Biochemist: What surface of the target does this nanobody cover?

Structural biologist: A mostly helical patch on epidermal growth factor receptor kinase substrate 8-like protein 3, where exposed hydrophobic side chains lie beside a glutamate and other polar groups. Every statement about binding here rests on a prediction of the interface, so structures and outcomes alike are computed, not measured.

Biochemist: The target sequence is: APFPGLARALYEFRGRNPQELSVRMGDTLQVLDQRKKWWLVQDSQGEKGYVPSNILEPLGQGPPNLHPNSSPAEVTAWLKDKGFSRVTVRCLGVLTGHQLLQMSPEELRAVCPEEWRRVLFKLSSVRTSLGVRD

The starting nanobody is: QVQLVESGGGLVQPGGSLRLSCAASGFSISRNRVGWYRQAPGKQRELVARFISFGLAIYADSVKGRFTISGDNAKNTVYLQMNSLKPEDTAVYYCNAPSRLSVFSEDEIHYWGQGTQVTVSS

Modelled complex:
Amino acid sequence: APFPGLARALYEFRGRNPQELSVRMGDTLQVLDQRKKWWLVQDSQGEKGYVPSNILEPLGQGPPNLHPNSSPAEVTAWLKDKGFSRVTVRCLGVLTGHQLLQMSPEELRAVCPEEWRRVLFKLSSVRTSLGVRD
Amino acid sequence: QVQLVESGGGLVQPGGSLRLSCAASGFSISRNRVGWYRQAPGKQRELVARFISFGLAIYADSVKGRFTISGDNAKNTVYLQMNSLKPEDTAVYYCNAPSRLSVFSEDEIHYWGQGTQVTVSS
């Protein structure tokens, strides 16, 4: 069966044997096979190995997630998924997740005056979700 | 220890130009939001410009088209180029860097420079 999805590592994992792939927080991985607690993935250099499934976040199969390590392309995808206007996406989509999450309400209002409250609300939800994962 | 040191203020005639500098130490300007505020006599301190990231800056309406904020990562310095200066631009200009304690917190610490005087007068 096809494995169309990408996943991102939510945490660092150091492989303990040749079957396991070492990954860093924020790495994007191609999912090749799924077992209960372990997924076979491939990194950007073509290296394959098993990684614990509980540290992976599927990217290409479900709604985009926003993370401090999100690239501008991933921020753009998140903004589009949340239904923000083309202007908002263009203005904020140049930012990394870290940069976006650091913006104050006043800065958001200055950049996207029509939608800043909705942006702020969504960012607050993301911060809460990330804090719970600690 | 974060330090912000402003320089470049002075006396200039209306229509003139000045370039303010804010040398930062203790953090990287590429990873932090650095900006300029000003305070005129009898008025509250107001945001003039803020450098959010590469490619995104915010300006007060009163300075749009006249002022430009920029950065030099090699010198860890933020600049404010002020053109077409008006008497209304007379103020003490402060460099500022707000920083969240973490991306999970809404609390901010604000770092301020000492200020540099800009006077626009005939």

Numbering runs sequentially along each chain, with no antibody scheme. How do the two meet?

Structural biologist: Binder R33 in CDR1 and R50 in CDR2 form salt bridges with target E107. Binder I52, L56 and I58, also in CDR2, together cover target L95, M103, E107, A110 and V111. In CDR3, R100 hydrogen-bonds to the target backbone from L101 to M103, V103 touches target L101, and F104 rests against target L130 and G131.

Biochemist: With that as the reference, the first step is R33Y. What happens?

Structural biologist: It is predicted to bind more weakly. The arginine pairs with target E107 and hydrogen-bonds to the backbone of target Q102, whereas the tyrosine variant cannot be placed reliably. Losing the positive charge is a plausible cause. The reference stays.

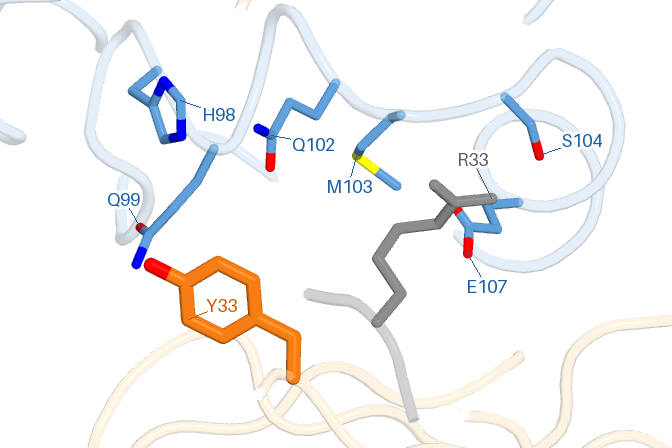
R33Y near target Q102 and E107, with the old side chain gray, the new one orange and target residues blue. Dashes in these pictures mark polar contacts in a single prediction; the text counts only contacts that most of the models share.

Biochemist: What about V103Y, in CDR3?

Structural biologist: That variant is predicted to bind far more tightly and becomes the reference. Tyrosine keeps valine's contact with target L101 and its backbone hydrogen bond to target R127. It also reaches target P68, H98, Q102 and L130, hydrogen-bonding to H98. Elsewhere, binder R31 gains contact with H98, while binder F104 loses L130. The ring probably fills space that valine leaves empty, with a polar tip suited to the histidine.

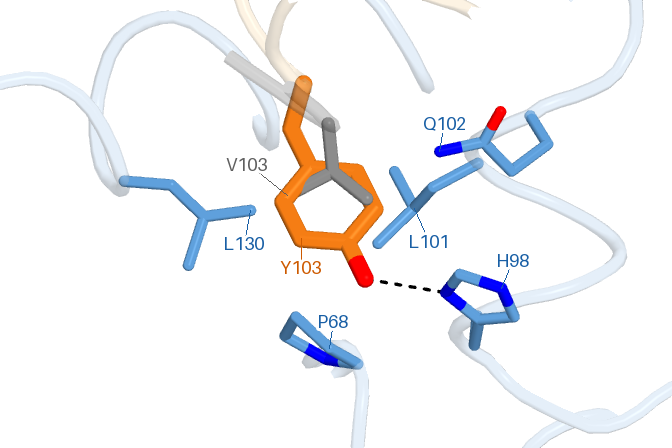
V103Y among target P68, H98, L101, Q102 and L130.

Biochemist: And L56M, in CDR2?

Structural biologist: Weaker binding is predicted, so leucine stays. Leucine sits against target L95 and V111. Methionine keeps both and extends to target C91 and L92, but binder I52 loses its contact with L95. The longer, more flexible chain may disturb its neighbour's packing.

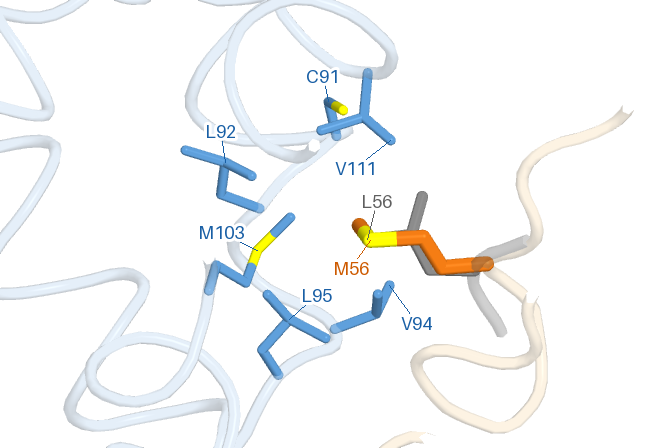
L56M beside target C91, L92, L95 and V111.

Biochemist: How does I58Y fare?

Structural biologist: It is predicted to bind more weakly than the reference and is dropped. Isoleucine lies against target E107, A110 and V111; tyrosine trades V111 for target E106. The nanobody shifts, and binder S30 and R31 lose their backbone hydrogen bonds to target Q99 and H98. I infer that fitting the ring here pulls CDR1 out of position.

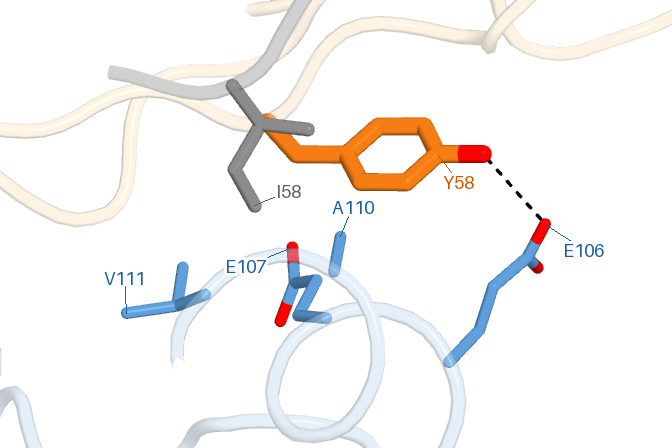
I58Y with target E106, E107, A110 and V111.

Biochemist: What does Y103E do?

Structural biologist: It weakens predicted binding, so tyrosine remains. Glutamate still touches target P68 and hydrogen-bonds to H98, but gives up target L101, Q102 and L130 and the backbone bond to R127. Binder F104 regains L130, while binder S30 loses its bond to target Q99. Glutamate seems to reproduce tyrosine's polar role without its broad packing surface.

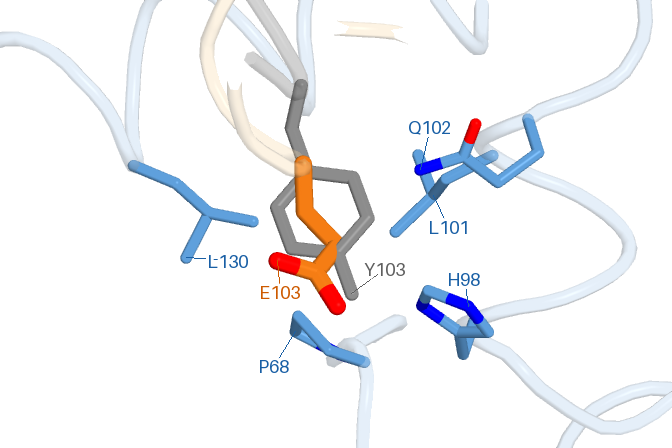
Y103E near target P68, H98, L101 and L130.

Biochemist: The next step is L56F. What is the result?

Structural biologist: The design is predicted to bind far more weakly, and the reference stands. Phenylalanine keeps target L95 and V111 and adds V94, and binder F104 regains target L130. However, binder S30 and R31 lose their hold on target Q99 and H98. The ring suits a hydrophobic patch chemically, but its bulk may keep the rest of the nanobody from seating.

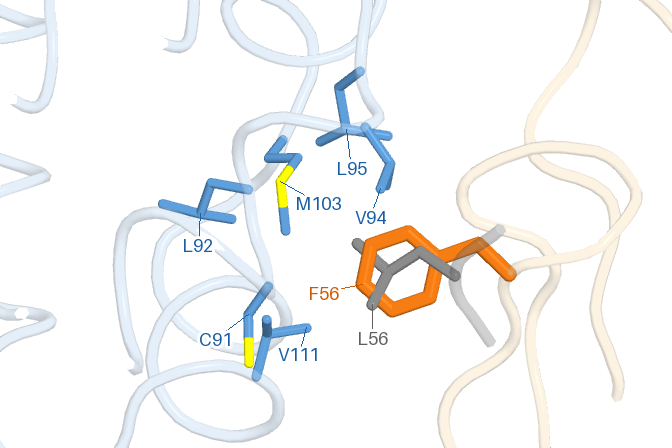
L56F beside target V94, L95 and V111.

Biochemist: And R33W, in CDR1?

Structural biologist: Much weaker binding is predicted, so arginine stays. No dependable bound arrangement emerges with tryptophan. Like tyrosine, it is bulky and neutral and cannot replace the salt bridge to target E107, which may explain both results.

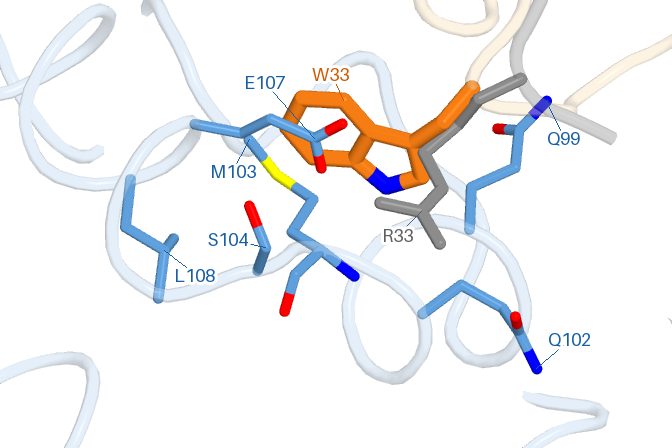
R33W laid onto the reference pose, near target Q102, M103 and E107.

Biochemist: What happens with Y103R?

Structural biologist: It is predicted to bind far more weakly and is set aside. Its placement is too uncertain to read contacts from. Tyrosine's site includes target L101 and L130, with target R127 close by, so a flexible cation may both pack poorly and meet repulsion.

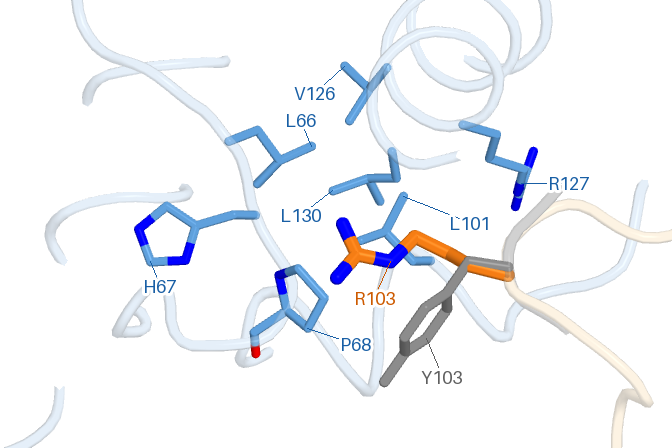
Y103R laid onto the reference pose, near target P68, L101, R127 and L130.

Biochemist: How about I52V, in CDR2?

Structural biologist: Predicted binding is weaker, and isoleucine is retained. In the reference it touches target L95 and E107. Valine touches L95 and target M103 instead, and binder R31 stops packing against target H98. One carbon fewer apparently loosens the fit beside E107.

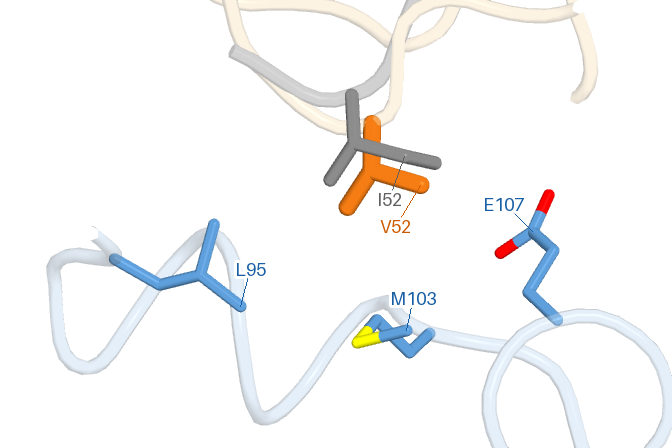
I52V with target L95, M103 and E107.

Biochemist: What does S30T do in CDR1?

Structural biologist: It is predicted to bind about as tightly, so the reference is unchanged. Both residues hydrogen-bond to target Q99 through their backbone, which probably makes the extra methyl group unimportant.

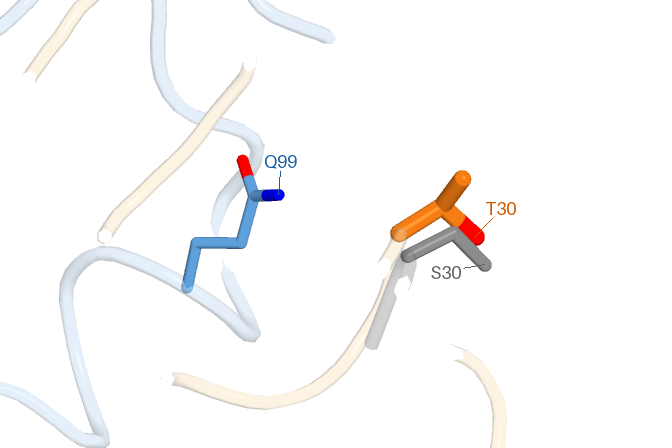
S30T next to target Q99.

Biochemist: And G55R, in CDR2?

Structural biologist: Predicted binding is essentially unchanged, and glycine stays. Glycine only grazes target V94, while arginine lies against it. That added contact seems to bring no net benefit.

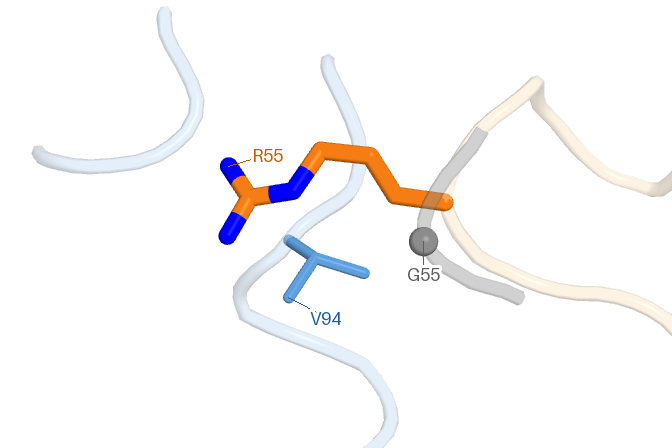
G55R next to target V94.

Biochemist: What is the effect of Y103S, in CDR3?

Structural biologist: The variant is predicted to bind far more weakly, so the reference keeps its tyrosine. That ring lies against target P68, H98, L101, Q102 and L130, whereas with serine the nanobody has no well-defined position on the target. Serine also carries a hydroxyl, but it is probably too short to fill the site. Together with glutamate and arginine, it suggests that the broad aromatic surface matters here.

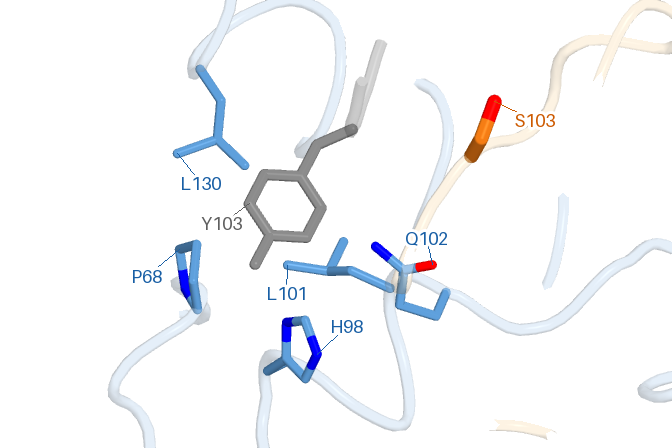
Y103S laid onto the reference pose, near target P68, H98, L101, Q102 and L130.

Biochemist: What comes of A57Q, in CDR2?

Structural biologist: This variant is predicted to bind more tightly and becomes the reference, carrying V103Y+A57Q. Neither alanine nor glutamine touches the target consistently, so the contacts do not explain the gain.

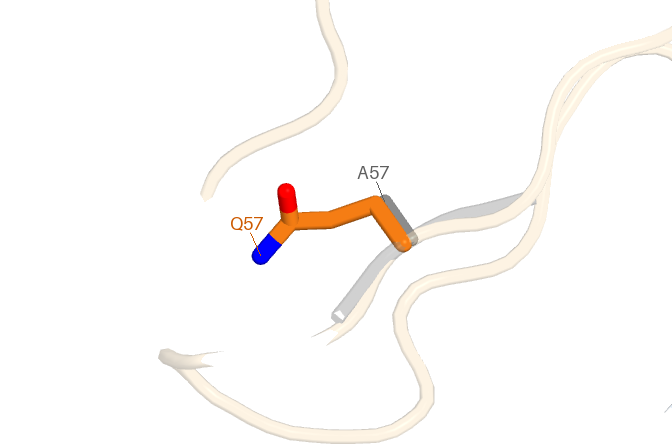
A57Q, with no target residue close enough to be drawn.

Biochemist: How does R31I, in CDR1, compare?

Structural biologist: It is predicted to bind far more weakly and is not kept. Arginine lies against target H98 and makes a backbone hydrogen bond to it; with isoleucine there is no trustworthy model of the complex. A branched hydrophobic side chain might alter the loop or fit poorly against the histidine, though that is conjecture.

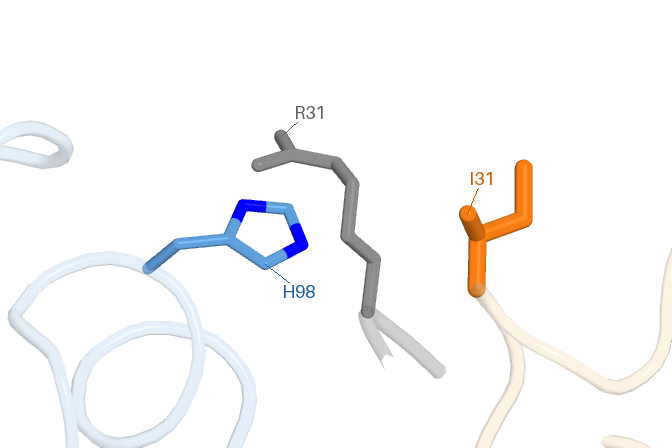
R31I next to target H98.

Biochemist: What about F104V, in CDR3?

Structural biologist: Tighter binding is predicted, and the substitution joins the reference. Phenylalanine rests against target R127 and G131, whereas valine only brushes those two and L130. Binder R100 also loses its hydrogen bond to the backbone of target M103. Reduced contact does not explain an improvement, although the large ring may be awkward to accommodate next to binder Y103.

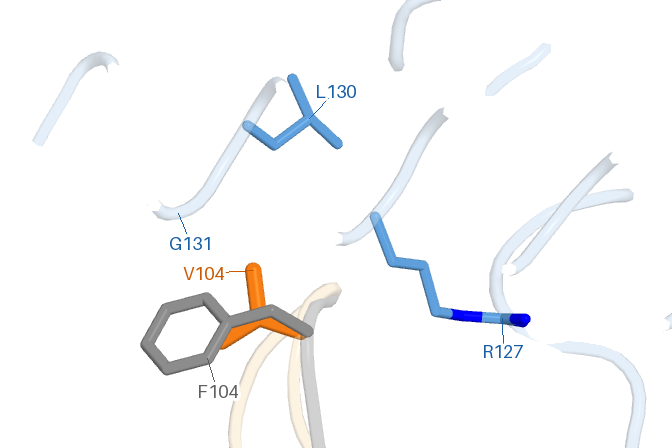
F104V near target R127, L130 and G131.

Biochemist: And L56M on this reference?

Structural biologist: Again it is predicted to bind more weakly, so leucine stays. Leucine now touches target L95, M103 and V111, and methionine adds C91, L92 and V94. No contact is lost elsewhere this time, so disturbing binder I52 cannot be the whole explanation. Taken with phenylalanine, this suggests that the site prefers leucine's compact shape to greater reach.

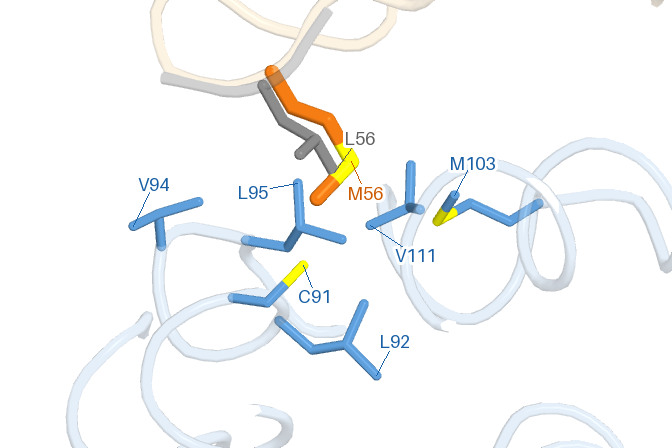
L56M among target C91, L92, V94, L95, M103 and V111.

Biochemist: Which design comes out best overall?

Structural biologist: The one carrying V103Y+A57Q+F104V. It is predicted to bind far more tightly than the start, with moderate confidence in the modelled interface.

Its sequence is: QVQLVESGGGLVQPGGSLRLSCAASGFSISRNRVGWYRQAPGKQRELVARFISFGLQIYADSVKGRFTISGDNAKNTVYLQMNSLKPEDTAVYYCNAPSRLSYVSEDEIHYWGQGTQVTVSS

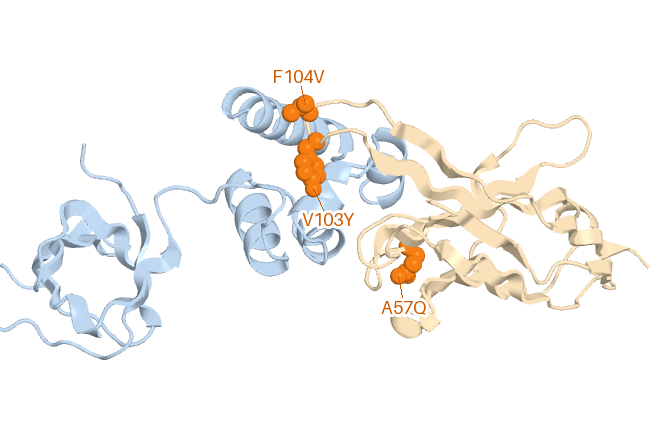
The whole final complex, with the target pale blue, the binder pale orange and the side chains that differ from the start as orange spheres.

Biochemist: So what does this target want from a binder?

Structural biologist: The predictions favor positive charge facing target E107, supplied by binder R33 and R50, although only R33 is varied here. Over target L95, M103 and V111, they favor closely fitting aliphatic side chains: isoleucine at binder positions 52 and 58, and leucine at 56. At binder position 103 they favor tyrosine, which combines packing on target P68, L101 and L130 with a hydrogen bond to H98. Binder R31 is best kept against that same histidine. Glutamine at binder position 57 and valine at 104 are favored for unclear reasons, while 30 and 55 tolerate the substitutions tried.

On the binder, the predictions argue against aromatic rings at 33, 56 and 58, methionine at 56, valine at 52, isoleucine at 31, and small or charged residues at 103. On this surface, touching more target residues does not by itself mean tighter predicted binding.